# Designing a minibinder against primosomal replication protein N

Primosomal replication protein N, from Pseudomonadota, helps bacteria restart stalled DNA replication. The site considered here is a short turn and the strands on either side of it.

Target sequence: MSRRTLGTNLLVIDGEVVQIETLRYTPAGIPLLSFVLRHLSEQVEAGMQRRVECDVNAMVMGPLAEKSQSIKVGEFVKASGFLAKRSLKSTQLVMHINTLDAI

Starting binder, a helical protein of 93 residues: MSLDELVEEAIEYIKETSPEYKEEKVIFLKNLAKFAKENGLEEKLKSIIEELGKEKFSKKLSKIFEEKEKEGPYLTKEEYKEYQKEVIKKLAQ

Folding the sequences together gives this model.
């Protein structure tokens, strides 16, 4: 398969932290933090207003993971990142976060 | 040579020769050296590297790391410490 251009993959979402796991590590020792964001918004789909409620599985790696340990359940955050598998062998898609800010 | 100096030589070898996981292996070795210092294993790790030499040590370390990386687990803090103990034990074999 010939690759000519890279695709785009950008997700920006906000939500309430409803679950947060303890810090874990890759075999290399890179820290990662997994959590769940509960999202609520109103969107227009097919010309109709739609309320959207969903839980998004998210993770952050590296120094941001260590910094983000102080986040508590109940906090509202805005995240940007990309959608990908949780790990190479996983079939689960999660949001991989590049930026994370309290709101 | 100090453990730190031996580790830096092994890191240079890994960067020059490893086809996969270069950055992860460098991080892994730095973390292993830190673990050894914090857990009374510094002299053991130092003598392993001295006995094998940088080339054999780096190849053995790379094989152990690649096997674990292909399994793909995310480890708790406690599991990671146990893994690091296991790595040092395997390197001594």
């Amino acid at each position: 398969m010939s690759r000519r251009t890279l695709g785009t993959n950008l997700l920006v979402i906000d939500g309430e932290v409803v679950q947060i796991e303890t810090l874990r590590y890759t075999p290399a020792g890179i820290p990662l933090l997994s959590f769940v964001l509960r999202h609520l918004s109103e969107q227009v789909e097919a010309g109709m207003q739609r309320r959207v409620e969903c839980d998004v599985n998210a993770m952050v790696m590296g120094p941001l993971a260590e910094k983000s340990q102080s986040i508590k359940v109940g906090e509202f955050v805005k995240a940007s990142g990309f959608l990908a598998k949780r790990s190479l062998k996983s079939t689960q898609l999660v949001m991989h976060i590049n930026t994370l800010d309290a709101i | 040579m100090s453990l730190d100096e031996l580790v830096e030589e092994a890191i240079e070898y890994i960067k020059e020769t490893s086809p996969e996981y270069k950055e992860e292996k460098v991080i892994f070795l730095k973390n292993l050296a830190k673990f050894a210092k914090e857990n009374g294993l510094e002299e053991k790790l130092k003598s392993i590297i001295e006995e094998l030499g940088k080339e054999k040590f780096s190849k053995k370390l790379s094989k152990i790391f690649e096997e674990k990386e292909k399994e793909g687990p995310y480890l708790t803090k406690e599991e990671y410490k146990e893994y690091q103990k296991e790595v040092i034990k395997k390197l001594a074999q």

All structures are modelled, and every verdict on binding is a prediction drawn from them, with nothing measured.

The target's turn consists of Pro27 and Ala28, with Arg24, Tyr25 and Thr26 on one side and Gly29, Ile30 and Leu32 on the other. Each step edits the binder and is compared with the baseline, the best design so far. Edits carry forward only when the step ranks better.

## Helix 2 and the target's turn

Step 1 is E24S+N31P+L75T. The binder's Glu24 grazes the target's Ala28, Asn31 hydrogen-bonds to that alanine's backbone, and Leu75 makes a backbone-to-backbone hydrogen bond with the target's Tyr25. The variant ranks far worse, and no reliable bound arrangement emerges. Proline cannot donate asparagine's hydrogen bond and tends to break helices, which makes it a plausible culprit.

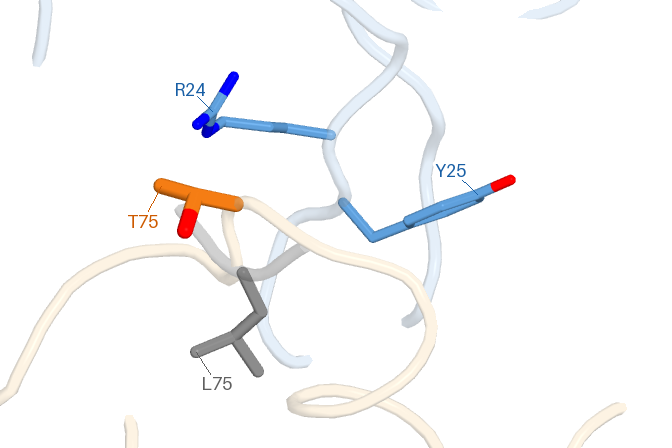
L75T is laid onto the baseline pose, with the old side chain gray, the new one orange, and the target's Arg24 and Tyr25 blue. Here and below, any dashes link polar atoms that lie close in one sampled model; a bond that most other predictions lack is treated as absent in the text.

Step 2, E24I+N31M+K68M, changes Glu24 and Asn31 again, along with Lys68, which rests against the target's Pro27. It is predicted to bind worse. Ile24 and Met68 keep their predecessors' contacts, but Met31 trades the hydrogen bond for contact with the target's Gly29, and the binder's Ile27 and Phe65 lose packing. Nonpolar bulk seems a poor substitute for a bond to the turn's backbone.

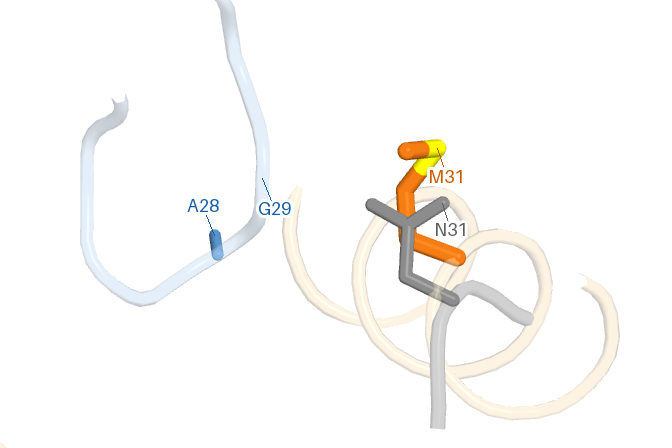
N31M is shown with the target's Ala28 and Gly29.

In step 3, F28D+F65G+L75I, the binder's Phe28 starts against the target's Ala28, Phe65 against Pro27 and Ala28, and Leu75 bonded to Tyr25. The result ranks far worse and cannot be placed with confidence. Replacing both rings with a charge and a gap probably removes the turn's hydrophobic cover and may destabilize the binder.

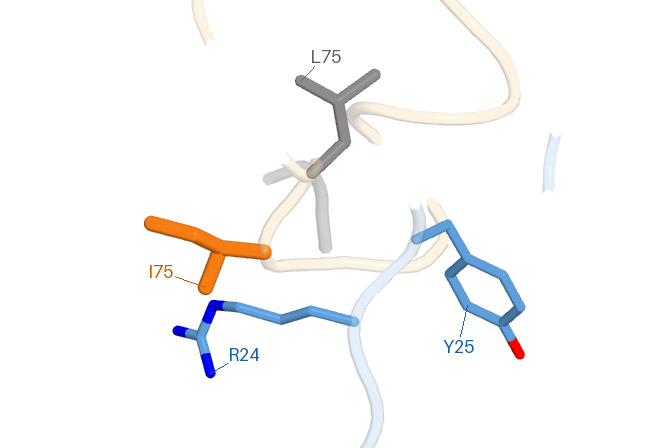
L75I is overlaid on the baseline pose beside the target's Arg24 and Tyr25.

## The binder's loop and neighboring helices

Step 4 is I27L+G72D+L75W. The binder's Ile27 touches the target's Ala28 and Ile30, Gly72 has no lasting partner, and Leu75 holds its backbone bond. This combination ranks worse. Trp75 keeps the bond and reaches the target's Thr26 and Pro27, while Asp72 skims target residues 87 to 89. However, the binder's Leu27 and Tyr80 both lose Ala28, so the new contacts may come at the cost of fit around the turn.

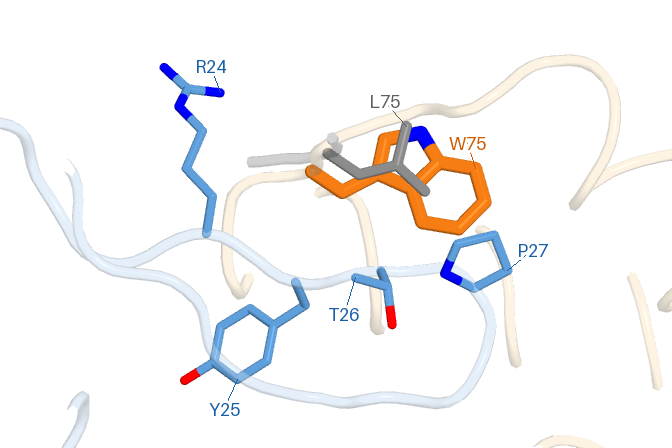
L75W appears with the target's Arg24, Tyr25, Thr26 and Pro27.

Step 5, E24A+L75Y+Y80N, alters the peripheral Glu24, the strand-bonded Leu75 and Tyr80, which lies against the target's Tyr25 and hydrogen-bonds to the backbone of Pro27, Ala28 and Gly29 while touching them. Predicted binding is worse. Tyr75 adds contact with Pro27, but Asn80 retains only a hydrogen bond, now to the target's Thr26 backbone. A small polar residue probably leaves Tyr25 poorly covered.

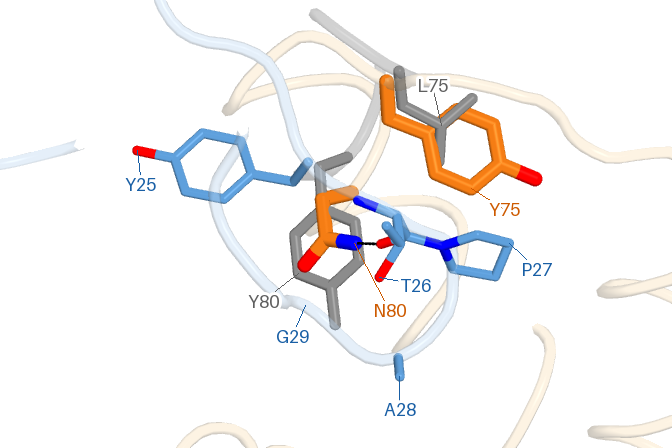
Y80N and L75Y are shown along the target's Tyr25 through Gly29.

Step 6 is N31A+K70N+E71P. Asn31 bonds to the turn, Lys70's backbone bonds to the target's Lys89, and Glu71 brushes that same lysine. The variant ranks far worse, with no dependable pose. Alanine cannot make the side-chain bond, and proline may distort the end of helix 4; either could contribute.

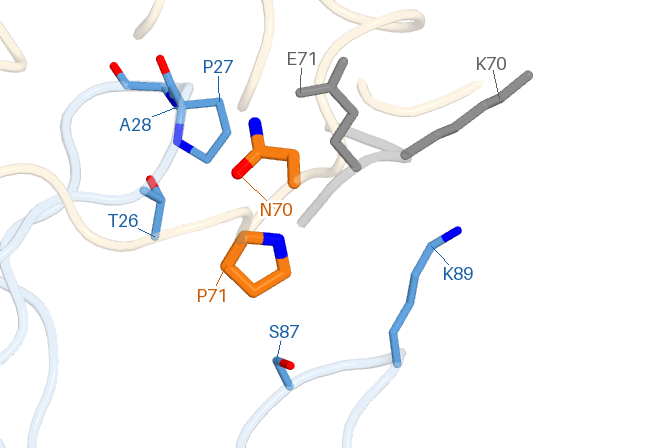
E71P and K70N are laid onto the baseline pose near the target's Pro27, Ser87 and Lys89.

Step 7, E24W+N31A+E69L, replaces Asn31 together with Glu24 and Glu69, which lightly touch the target's Ala28 and Pro27, respectively. It is predicted to bind far worse. Trp24 settles against the target's Ala28 and Ile30, but Ala31 and Leu69 make only glancing contact, and Tyr80 loses its bonds to Pro27 and Ala28. The new ring apparently cannot make up for the lost hydrogen bonds.

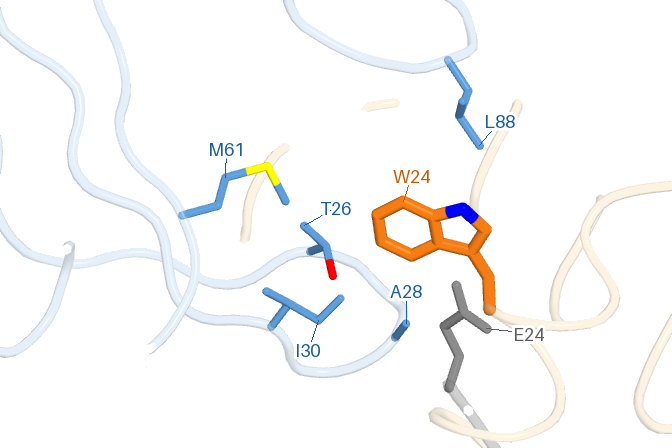
E24W is shown with the target's Thr26, Ala28, Ile30, Met61 and Leu88.

Step 8 is E69A+Y74L+L75P. Glu69 grazes the target's Pro27 and Leu75 bonds to Tyr25, while Tyr74 lies against the target's Arg24, Thr26 and Leu32 and bonds to the backbone of Arg86. The design ranks better and becomes the baseline. Ala69 now nestles against Pro27, and Leu74 touches Tyr25 and Thr26 while bonding to Arg24 through its backbone. The binder's Thr76 also meets Arg24.

Pro75 keeps the bond to Tyr25, which must use its carbonyl because proline has no backbone NH. Smaller side chains may let the loop fit the strand more closely, though no single edit can take the credit.

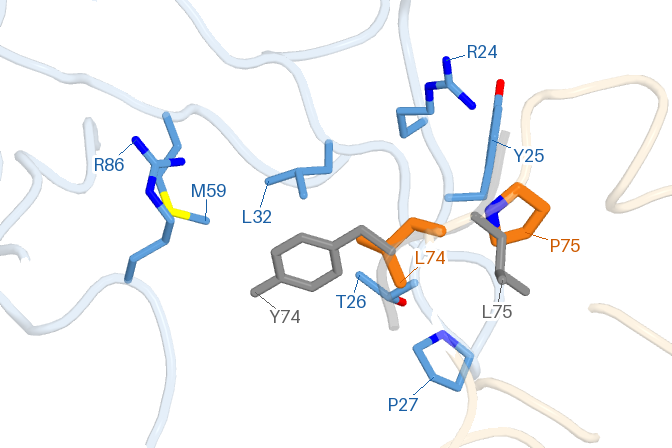
Y74L and L75P are shown with the target's Arg24 through Pro27, Leu32 and Arg86.

## Helix 5 and the target's strand

Step 9 is K22P+L74D+Y80L. Lys22 has no regular target contact, Leu74 lies along the strand, and Tyr80 spans the target's Tyr25 and the turn. This ranks far worse. Asp74 keeps the bond to Arg24 but exchanges Tyr25 and Thr26 for the target's Leu32. Leu80 touches Tyr25 and Gly29 without tyrosine's hydrogen bonds, and Ala69 leaves Pro27. A charge beside Leu32 could be costly, as could Pro22 in helix 2.

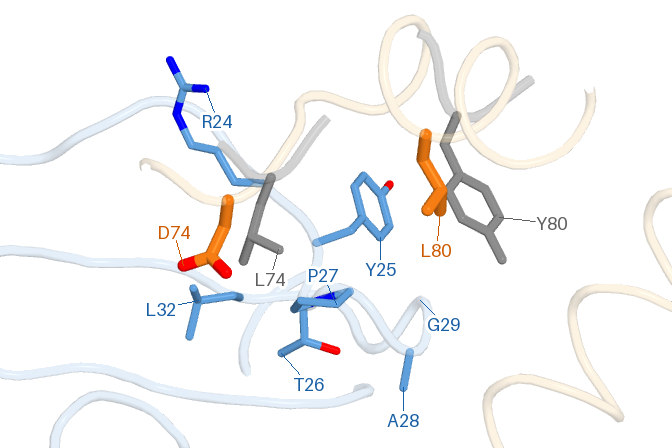
Y80L and L74D appear with the target's Arg24 through Gly29 and Leu32.

Step 10, E50R+F65Y+Y80L, pairs the same Tyr80 edit with changes to Glu50, away from the interface, and Phe65, on the target's Pro27 and Ala28. Predicted binding is far worse. Tyr65 preserves the ring's contacts and Arg50 finds no partner, while Leu80 again lacks the hydrogen bonds and Ala69 loses Pro27. Those losses may matter here, but they do not establish which edit is responsible.

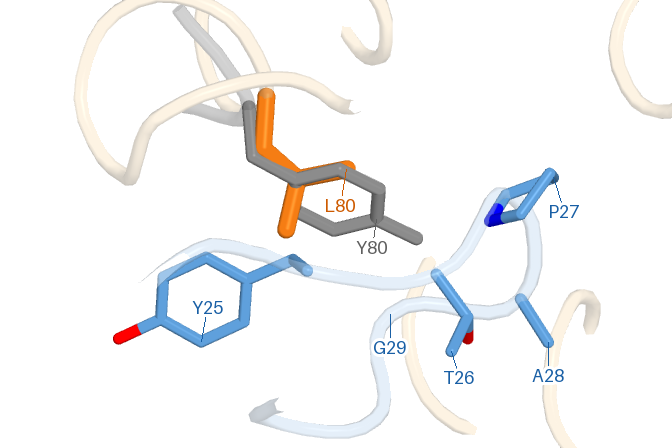
Y80L is shown beside the target's Tyr25 through Gly29.

In step 11, K68N+K77R+E79K, Lys68 starts against the target's Pro27, Lys77 against Tyr25, and Glu79 just within reach of Arg24. The variant ranks worse. Arg77 keeps Tyr25 and adds a salt bridge to the target's Glu66, but Asn68 only brushes Pro27 and Lys79 loses contact. Leu74 also gives up its packing on the strand, a rearrangement that may outweigh the salt bridge.

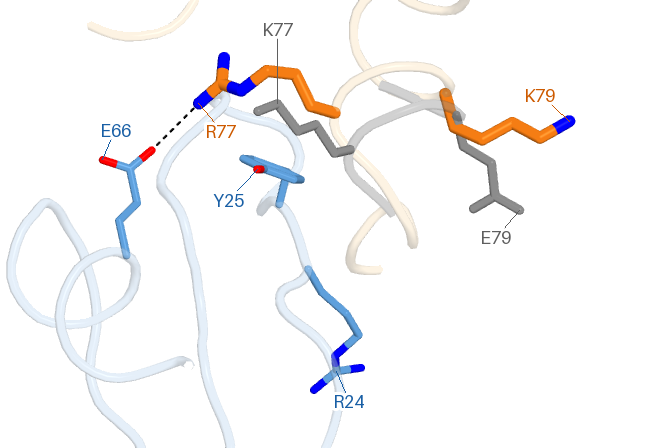
K77R and E79K are shown with the target's Arg24, Tyr25 and Glu66.

Step 12 is L74V+T76F+Y80L. Leu74 contacts the target's Arg24 through Thr26, Thr76 touches Arg24, and Tyr80 bonds to the turn. It ranks far worse, and the model finds no convincing placement. A beta-branched valine and a bulky phenylalanine might disturb the loop, but there are no contacts to test that idea against.

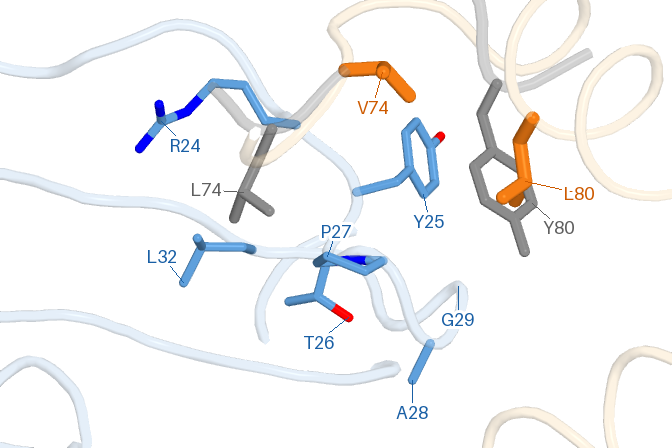
Y80L and L74V are drawn with the target's Arg24 through Gly29 and Leu32.

Step 13 is P73K+P75L+Y80L. Pro73 has no consistent partner, Pro75 bonds to the target's Tyr25, and Tyr80 still spans Tyr25 and the turn. This design is predicted to bind better and becomes the baseline. The restored Leu75 keeps the backbone bond, and Lys73 brushes the target's Pro27. Leu74 loses its hydrogen bond but lies against Arg24, Thr26 and Leu32. Leu80 covers Tyr25 and Gly29, and the binder's Tyr83 reaches Pro27 as Ala69 leaves it.

Y80L has now appeared in both losing and winning combinations, so its effect seems to depend on its companions. Removing the prolines may let the loop and helix 5 settle differently, making tyrosine's hydrogen bonds dispensable.

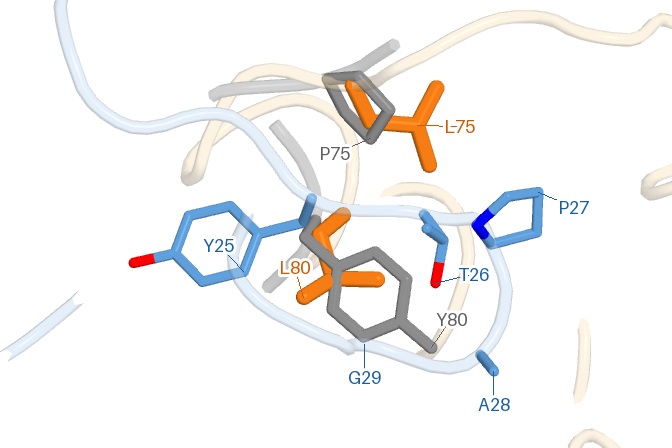
Y80L and P75L are shown along the target's Tyr25 through Gly29.

## Around the target's Pro27

Step 14, M1S+F65Y+K90L, changes Phe65, which covers the target's Pro27 and Ala28, and Met1 and Lys90, which have no lasting target contacts. It ranks about the same, so the baseline stays. Tyr65 keeps the same partners and the other positions remain unengaged, suggesting room for the added hydroxyl.

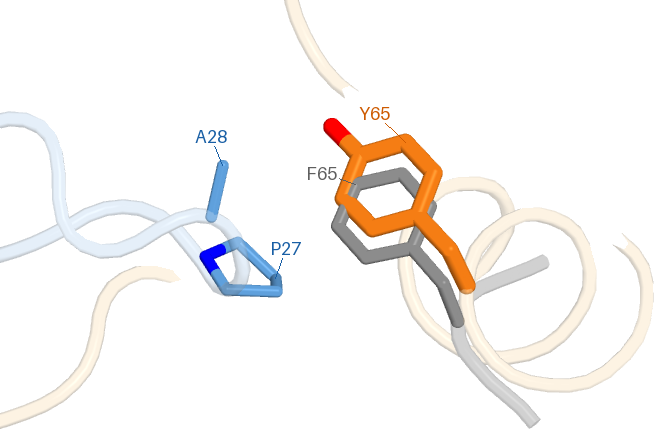
F65Y is shown against the target's Pro27 and Ala28.

Step 15 is I27V+L75K+Y83F. The binder's Ile27 touches the target's Ile30, Leu75 bonds to Tyr25, and Tyr83 rests on Pro27. The variant is predicted to bind far worse. Val27 and Phe83 keep those partners, but Lys75 loses the backbone bond and lies against the target's Arg24. Lys73 takes over Arg24 and Thr26 from Leu74. The loop seems to have slipped along the strand, placing positive charges together.

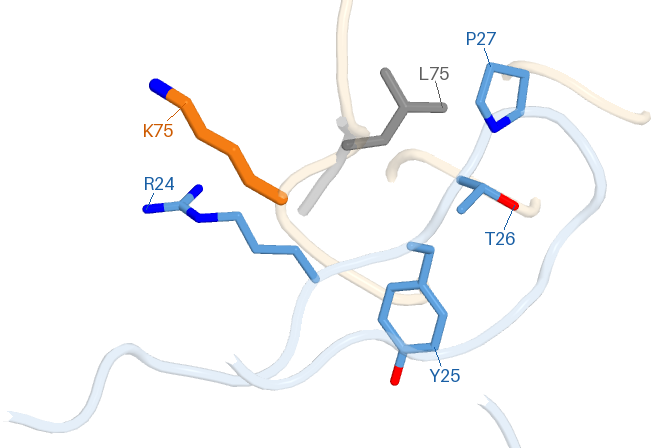
L75K appears with the target's Arg24, Tyr25, Thr26 and Pro27.

Step 16, E20G+E43G+F65Y, edits Phe65 on the turn alongside Glu20 and Glu43, both clear of the target. Predicted binding is essentially unchanged, and the baseline holds. Neither glycine gains a partner, and Tyr65 again touches the target's Pro27 and Ala28. Either aromatic ring appears to serve.

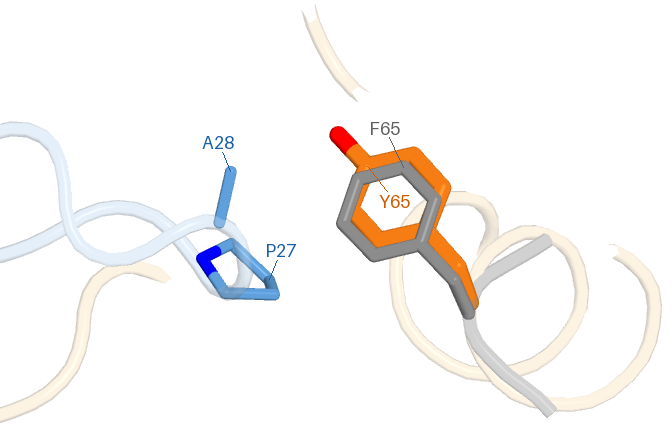
F65Y is drawn beside the target's Pro27 and Ala28.

Step 17 is N31A+L74M+L75D. Asn31 bonds to the target's Ala28, Leu74 covers Arg24, Thr26 and Leu32, and Leu75 bonds to Tyr25. It ranks far worse. Ala31 loses its hydrogen bond, Met74 takes over the bond to Tyr25, and Asp75 only skims the target's Leu23 and Arg24. The binder's Thr76 and Tyr83 lose their contacts too. A shifted loop and a looser hold on the turn probably both contribute.

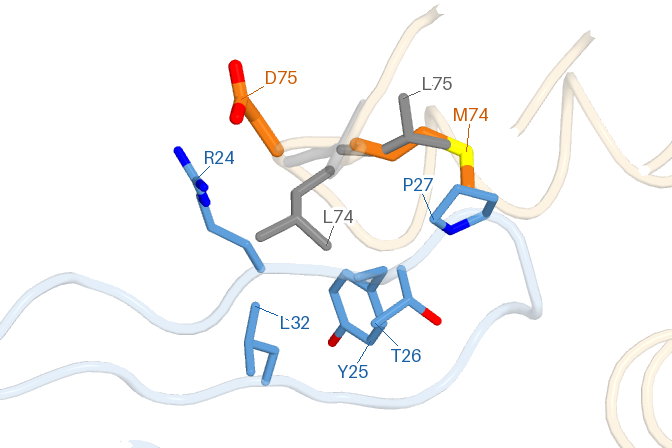
L74M and L75D are shown with the target's Arg24 through Pro27 and Leu32.

## The complete interface

The best design overall comes from step 13 and carries E69A+P73K+Y74L+Y80L relative to the start. It ranks far better than the starting binder, and its interface is predicted with confidence.

Final sequence: MSLDELVEEAIEYIKETSPEYKEEKVIFLKNLAKFAKENGLEEKLKSIIEELGKEKFSKKLSKIFEEKAKEGKLLTKEELKEYQKEVIKKLAQ

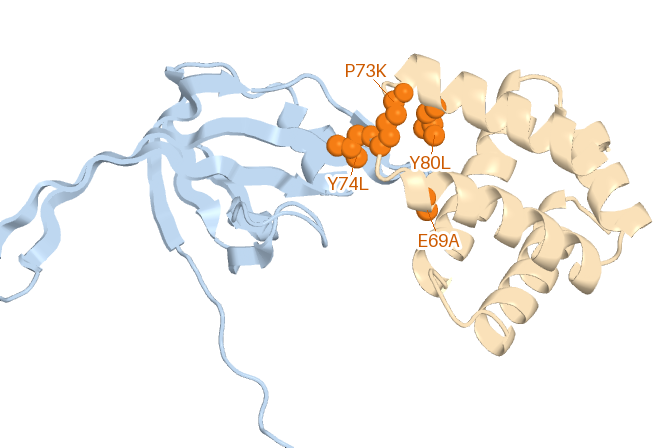
The final complex shows the target in pale blue and the binder in pale orange, with side chains that differ from the start as orange spheres.

The predictions favor a binder that encloses the target's turn in nonpolar surface. The binder's Phe28 meets Ala28, Ile27 meets Ile30, and an aromatic at position 65, phenylalanine or tyrosine, covers Pro27 and Ala28. The binder's Lys68 and Tyr83 also lie against Pro27. Asn31 adds a hydrogen bond to the turn's backbone, and every variant replacing it ranks worse, although always with other edits present.

Along the target's strand, the predictions favor leucine at binder position 74, against Arg24, Thr26 and Leu32, and a backbone bond from position 75 to Tyr25, which leucine or proline can supply. The binder's Thr76 and Lys77 support this edge. Position 80 suits a large side chain against Tyr25: tyrosine, or leucine when accompanied by Lys73 and Leu75.

The predictions argue against charges at binder positions 74 and 75, new prolines in the helices, and removal of the rings covering the turn. They also discourage adding a bulky side chain or a salt bridge at the expense of the existing fit.